# Side-chain requirements of a nanobody directed at RelE

The target is the addiction module toxin RelE from *Fusobacterium*.

Target sequence: MEIKLDKKADKILENLLSNSKNSIEYKLGLKISESILLLENEKNYLLDIKSIKANKNLYEIRIKSPLNYRIFYYDNNGKLYIVLDIIEKKTNKLPQKYFDDILKRIERNL

Starting nanobody, numbered sequentially rather than by an antibody scheme: EVQLVESGGRLVRTGGSLRLSCAASGFTSSIKAMGWFRQAPGKEREVVAAIRWNADFTWHADFVKGRFTISRDNAKNTVYLQMNSLKPEDTAVYYCAANRQYTLLSGYDYWGQGTQVTVSS

Co-folded model of the target and the binder:
């Protein structure tokens, strides 16, 4: 599967991987990288993926270890996935405005 | 611009070993991953191995696991493919590629010219 990382998502991953190899941030960066690699290699069945009901073609990868994170990606016609954002899962539900804002990132990745 | 130059492809016998090299130049600070791809005549190009540029994270295709090893030398801006236990089906043009995003299998936008590896019976 062809994957494009939005520059903000790519920067988050870069920052995590710039930490020391013993840090929880580096271990999280490796887990996110492994998750994206599984998606690239069409091994999606190994991932905890949920659709975002309010937004067609928007999905989340759920990461629970080492930290509670979400990778949001958009399916562009089954030929390209765009990773829009990588964020820590808080206890509160994300508002629709958040999803509207990250979906605006699609165009700059086309 | 990033420029990639592969070297080391040659004729070897079945069971033999070979090391490919890929030297990167230009705006190498933009590189986040590098990979080796191969294309045999009449076949599609396929990813062989990939490495993250600034982290200890590698990937190898199942058809080369245990036989091929990707590595890097950051001081030389160079990536290597150590190829052991070579088989006739490993015969292909091998391409080095560079990626400016943190994906290992997709998004490669800089390519070398390729180096021929031929494995004889």

Every structure and binding outcome described here is a computational prediction, not a measurement.

## CDR3 and the target's N-terminal region

Round 1 introduces Q101Y/L104K into CDR3, and modeling suggests that the pair greatly loosens binding relative to the starting design. Originally, Gln101 hydrogen-bonds to the backbone of target Ile3 and Leu5, while Leu104 lies against target Leu37. The variant cannot be placed reliably, so its contacts are unknown. A bulky ring may fit the target's strand poorly, or a charge may be unwelcome beside its leucine. The starting design remains the running best.

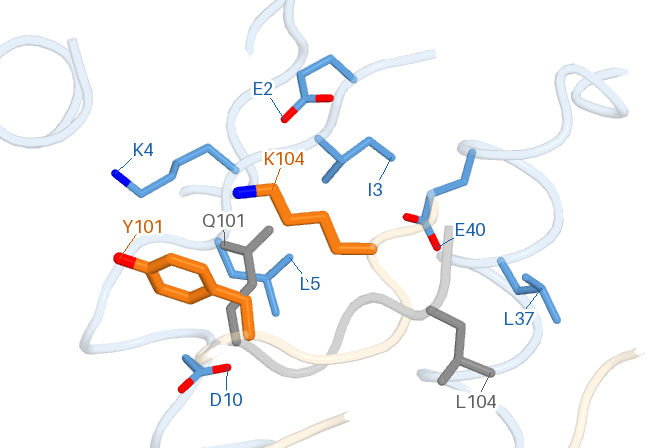
Q101Y/L104K laid onto the earlier pose near target Ile3, Leu5, Leu37 and Glu40, with old side chains gray, new ones orange and target residues blue. Only one of the repeated predictions is pictured each time, with dashes for its possible hydrogen bonds; the text goes by what most predictions agree on, which may be fewer bonds.

In round 2, T28I/G107K is likely beneficial for binding, and both mutations are carried forward. Position 28, in CDR1, has no stable target contact as either residue. Lys107 keeps the backbone hydrogen bond that glycine makes to target Glu2, while a few neighboring CDR3 contacts disappear. Lysine may restrain the loop or offer favorable charge near that glutamate, although no salt bridge appears and this round cannot separate the two mutations.

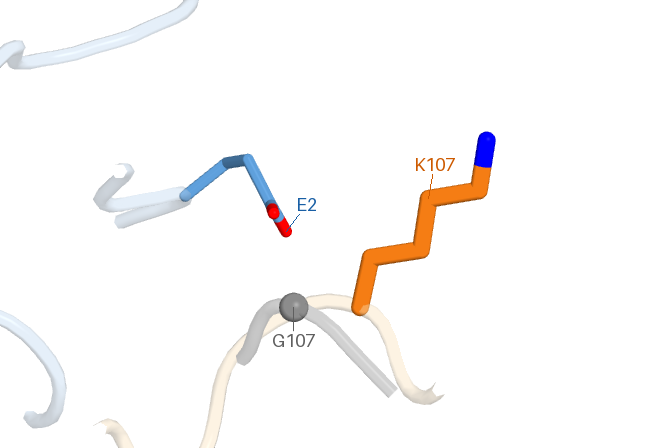
G107K beside target Glu2.

Round 3 tests T58A/Y102L. The computed verdict is a gain, making this the running best. Position 58, in CDR2, makes no consistent contact before or after. Leu102 retains the tyrosine's packing against target Asp10, Leu13 and Glu14 but gives up Leu17, which binder Ala55 now meets. Binder Ser106 gains contact with target Glu2, and Gln101 loses its bond to target Ile3. A smaller side chain may let the loops settle against this helix, though an indirect effect of Ala58 is also possible.

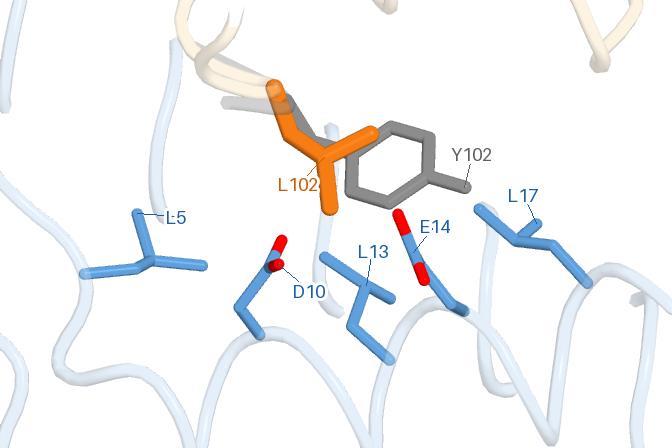
Y102L among target Asp10, Leu13, Glu14 and Leu17.

In round 4, the reversion K107G within CDR3 is predicted to disfavor binding, so Lys107 stays. Glycine only grazes target Glu2, without the backbone hydrogen bond, and binder Ala55 leaves target Leu17. Contacts recovered at binder positions 101 to 103 do not compensate. This single mutation shows a predicted benefit from lysine itself. Since glycine can make the same bond in the starting design, the advantage plausibly lies in charge or reduced flexibility.

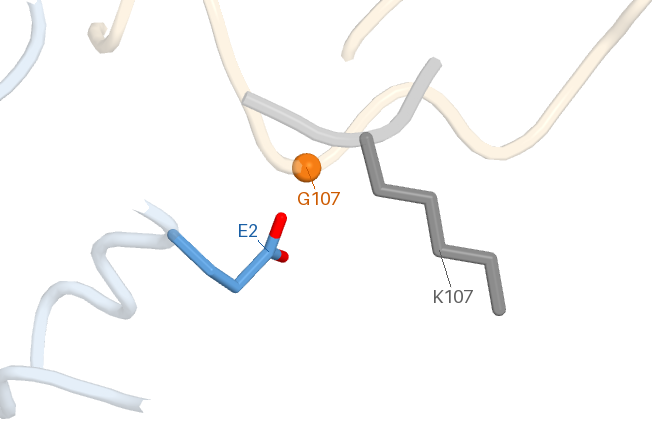
K107G next to target Glu2.

## CDR2 and CDR3 along the target's helices

For round 5, the modeled complex suggests that D56W/L105I sharply loosens binding compared with the running best, and neither mutation is kept. Asp56 forms a salt bridge with target Lys21 and bonds through its own backbone to target Tyr26, whereas tryptophan merely rests against the lysine. Ile105 preserves the contacts with target Leu37, Glu40 and Asn41. The lost charge pair is the most visible explanation, but isoleucine's branching could also disturb CDR3, which loses contacts with target Leu13 and Glu2.

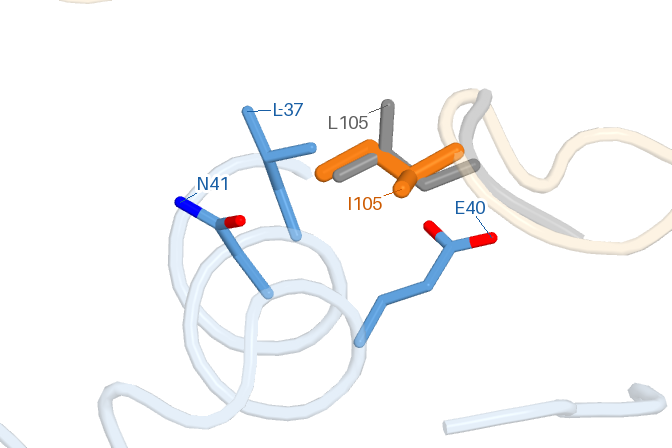
L105I against target Leu37, Glu40 and Asn41.

W59K, in round 6, is likely very detrimental to binding and is discarded. Both side chains reach from CDR2 to target Leu37, but a flexible, charged lysine is presumably a poor substitute for a broad indole on a hydrophobic surface. Binder Ser106 and Lys107 also lose contacts with target Glu2, suggesting that the tryptophan helps seat the whole nanobody.

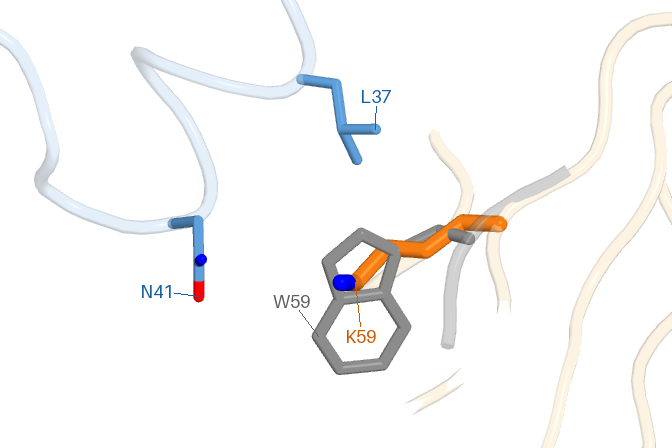
W59K near target Leu37 and Asn41.

Round 7 examines Q101R/L102Y. The predicted verdict is a large loss, leaving the running best unchanged. Where Gln101 only brushes the target's strand, arginine forms a salt bridge with target Glu2 but also approaches the positive Lys4. Tyr102 turns from target Asp10 and Glu14 toward Leu5, Ser33 and Ile36. Meanwhile, binder Arg52 and Ser106 lose their hydrogen bonds to target Ser33 and Ile3, respectively. The new interactions appear to come at the expense of the established arrangement.

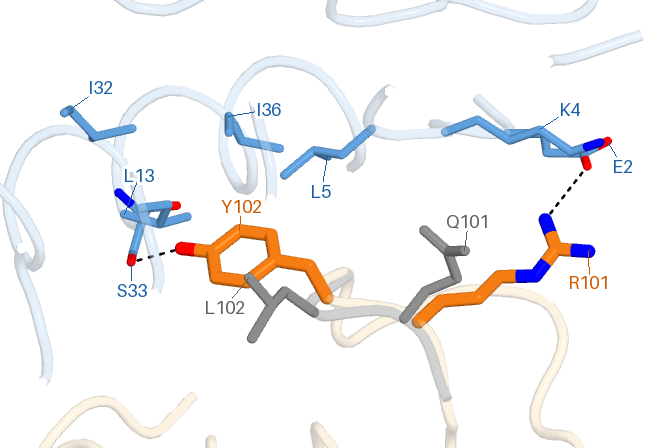
Q101R/L102Y with target Glu2, Lys4, Leu5, Leu13, Ser33 and Ile36.

In round 8, R52L within CDR2 is expected to favor binding, and it joins the running best. Arginine hydrogen-bonds to target Ser33, whereas leucine makes only glancing contact with Ser33 and Leu17. Elsewhere, binder Lys32 gains packing against target Asp10, and binder Ala55 against target Tyr26. Some CDR3 packing is lost, and framework Arg72 approaches the like-charged target Lys21. One interpretation is that a single hydrogen bond does not repay the cost of confining a large, charged side chain near a hydrophobic surface.

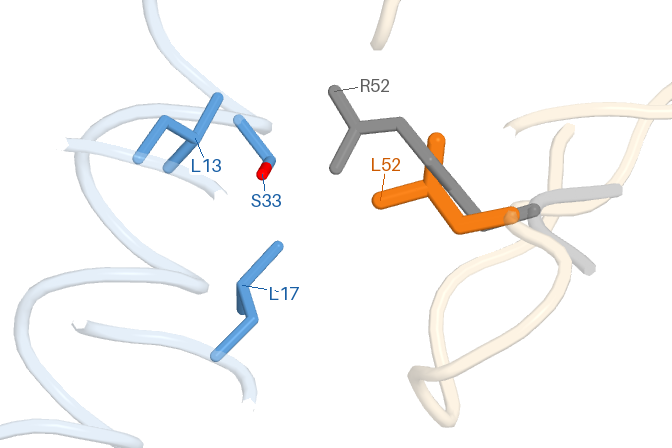
R52L facing target Leu13, Leu17 and Ser33.

In round 9, modeling suggests that N54G/L105V greatly loosens binding, and the pair is dropped. In the running best, Asn54 only skims target Leu17, while Leu105 fits against target Leu37, Glu40 and Asn41. No dependable arrangement emerges for the variant. Valine may be too short to cover the helix, or glycine may make CDR2 too mobile, but neither explanation can be checked against contacts.

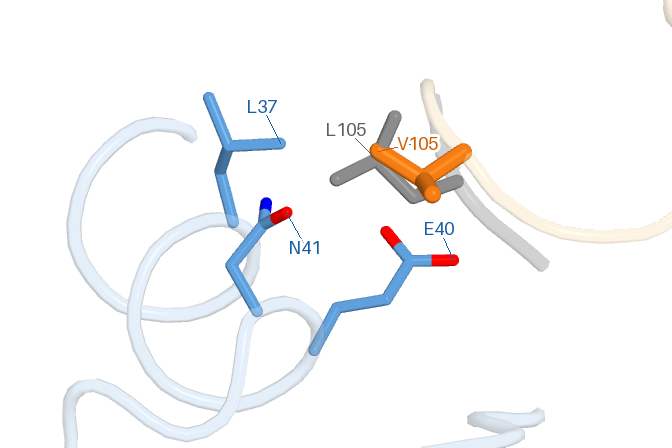
L105V with target Leu37, Glu40 and Asn41.

## The charged contacts of CDR1 and CDR2

K32Y/D56Q, in round 10, is likely highly detrimental to binding and is not retained. Binder Lys32 pairs with target Asp10 and Glu14, and binder Asp56 with target Lys21. Neutral replacements cannot form these salt bridges, so lost charge complementarity is a reasonable explanation. The variant's position on the target is uncertain, however, and the share of each mutation is unknown.

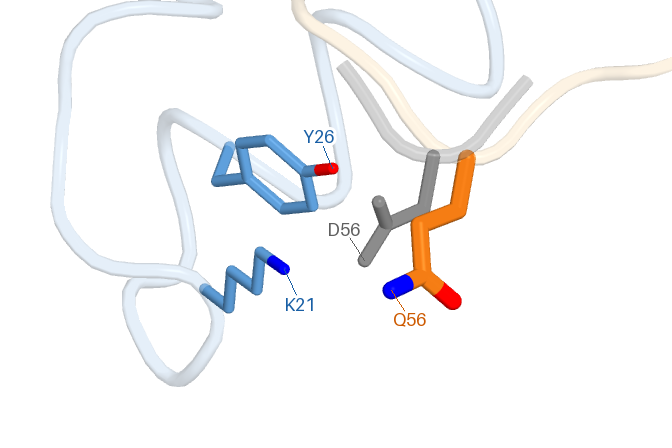
D56Q near target Lys21 and Tyr26.

Round 11 tests D56S/W59L. The computed verdict is a large loss, and the running best stands. Ser56 keeps the backbone bond to target Tyr26 but replaces the salt bridge to Lys21 with a hydrogen bond. Leu59 still meets target Leu37, while CDR3 loses packing against target Lys4, Leu5 and Asp10. Both positions thus keep their partners, which suggests that the charge of aspartate, the breadth of tryptophan or both matter beyond simple contact.

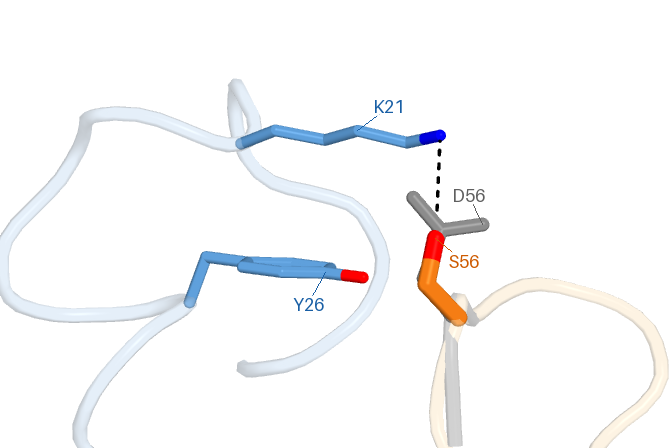
D56S beside target Lys21 and Tyr26.

## The center of CDR3 and target Glu40

In round 12, L102Y/L104R within CDR3 is predicted to disfavor binding strongly and is set aside. Tyr102 stays against target Leu13, Glu14 and Leu17 but lacks the packing and backbone bond that Leu102 now makes with target Asp10. Arg104 keeps the backbone bond to target Glu40 and adds contacts with Leu37 and the backbone of Ser33. Binder Ala55 and Phe57, however, separate from target Leu17 and Leu30, respectively. The larger side chains may crowd CDR2 away from its hydrophobic partners.

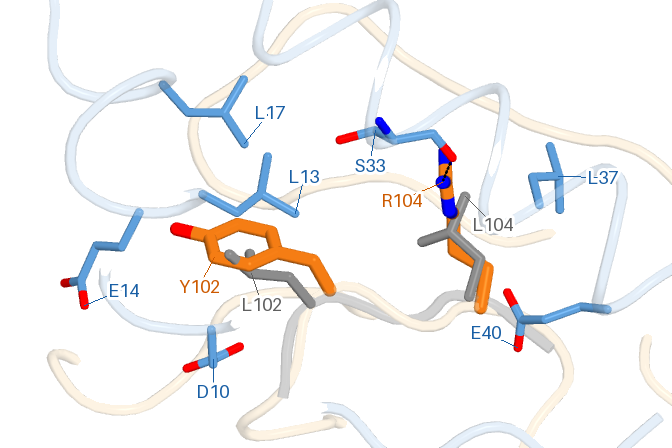
L102Y/L104R among target Asp10, Leu13, Glu14, Leu17, Ser33, Leu37 and Glu40.

For round 13, the modeled complex suggests that L52N/T103H markedly loosens binding, so neither mutation is adopted. Asn52, like leucine, hardly reaches target Leu17. His103 keeps threonine's packing against target Leu5 and Glu40 and adds hydrogen bonds to Glu40 and the Ile3 backbone. Binder Gln101 loses its own bond to that backbone and its contact with target Lys4. Histidine may displace a useful neighbor, or asparagine may be too polar for its surroundings.

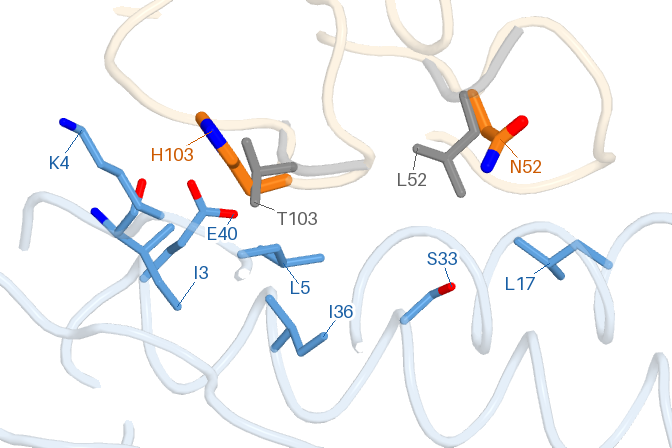
L52N/T103H with target Ile3, Leu5, Leu17, Ser33 and Glu40.

L104G, in round 14, is likely very detrimental to binding, and leucine is retained. In the running best, the only steady contact of Leu104 is a backbone hydrogen bond to target Glu40. Glycine loses it, and binder Gln101 loses contacts with target Ile3 and Lys4. A new salt bridge between binder Asp62 and target Lys43 does not compensate. Because removing a side chain disrupts backbone interactions, leucine probably helps hold the loop in shape.

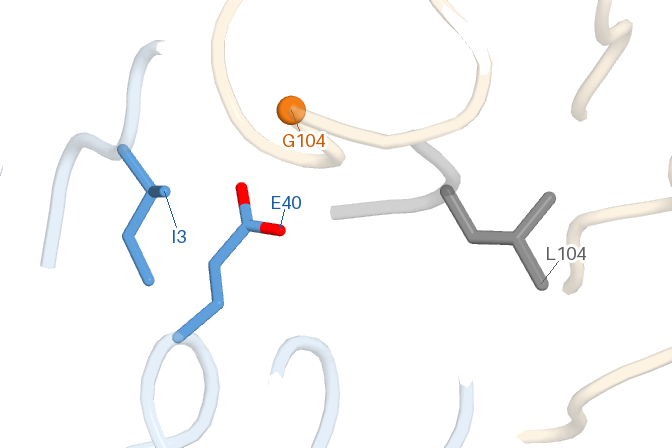
L104G near target Ile3 and Glu40, with the old binder laid onto the new pose.

## The CDR2 tip and the target's strand

Round 15 examines N54T. The predicted verdict is neutral, and Asn54 stays. Either residue makes only marginal contact with target Leu17, consistent with a peripheral position that accepts another small polar side chain. Binder Asp56 and Leu102 lose packing against target Lys21 and Leu17, respectively, without evident cost.

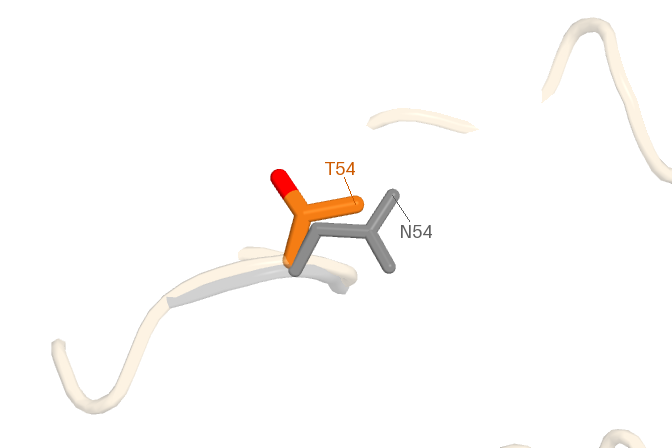
N54T in the binder, with no target residue close enough to be drawn.

In round 16, A55D/Q101G within the binding loops is expected to disfavor binding heavily and is rejected. Ala55 sits against target Leu17 and Tyr26, where a carboxylate would probably be costly to bury. Gln101 bonds to the backbone of target Ile3 and Leu5 through a side chain that glycine lacks. Either change could be responsible, and the variant yields no trustworthy complex to distinguish them.

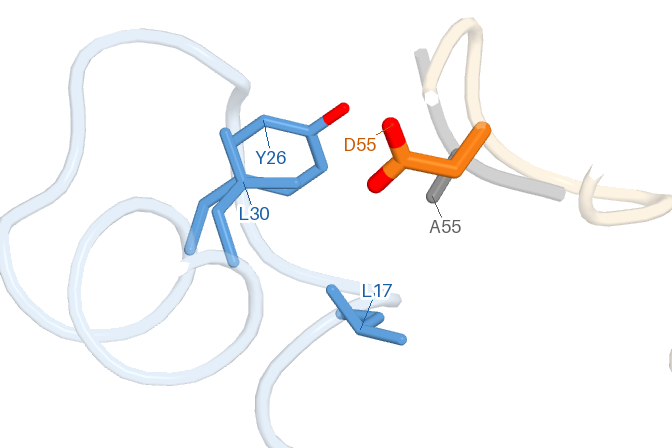
A55D laid onto the earlier pose near target Leu17, Tyr26 and Leu30.

For round 17, the modeled complex suggests that Q101Y/S106I loosens binding, and the running best is unchanged. Tyr101 has no stable target contact. Ile106 rests against target Met1 and Glu40 and keeps its backbone bond to the latter, but lacks the hydroxyl through which serine bonds to target Ile3 and Glu40. Added hydrophobic contact apparently fails to replace the polar links to the strand.

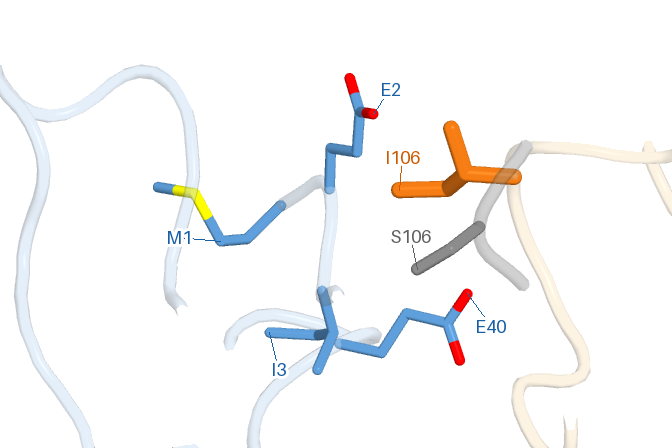
S106I among target Met1, Glu2, Ile3 and Glu40.

## What the RelE surface asks of a binder

The best design overall is that of round 8. It carries T28I/R52L/T58A/Y102L/G107K and is predicted to bind far better than the starting nanobody.

Final sequence: EVQLVESGGRLVRTGGSLRLSCAASGFISSIKAMGWFRQAPGKEREVVAAILWNADFAWHADFVKGRFTISRDNAKNTVYLQMNSLKPEDTAVYYCAANRQLTLLSKYDYWGQGTQVTVSS

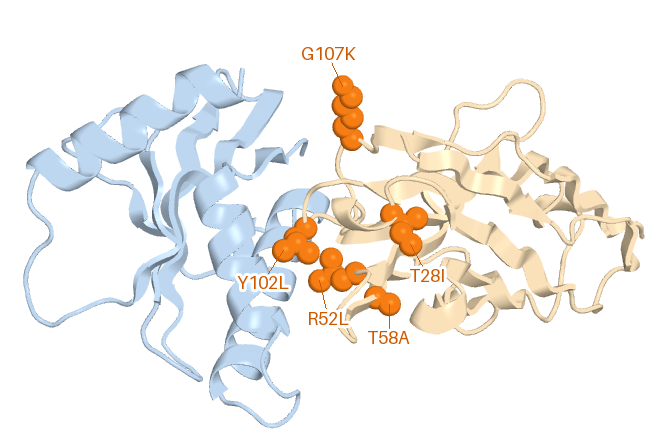
The final complex, with the target pale blue, the binder pale orange and side chains that differ from the start as orange spheres.

The predictions favor a CDR3 that hydrogen-bonds to the target's N-terminal strand and Glu40. Gln101 and Ser106 supply the polar side chains, Thr103 and Leu105 the packing, and the backbone of residues 104 to 106 further bonds to the glutamate. Single mutations support Leu104 and Lys107 over glycine, even though their steady contacts run through the backbone.

Against the target's helices, the models favor hydrophobic binder residues: tryptophan over lysine at 59, leucine over arginine at 52 and, on evidence from paired mutations only, Ala55 and Leu102. Binder Phe57 covers target Leu30, Ser33, Glu34 and Leu37 but is never varied. Complementary charges flank this surface, with binder Lys32 facing target Asp10 and Glu14, and binder Asp56 facing target Lys21. Any separate contribution from binder Ile28 or Ala58 is unresolved.

The predictions argue against charge in the hydrophobic patch and against glycine at the tested CDR3 positions. Less directly, they discourage neutralizing the salt bridges, replacing Leu105 with a β-branched residue, or enlarging positions 101 to 104, where new contacts repeatedly coincide with the loss of existing ones.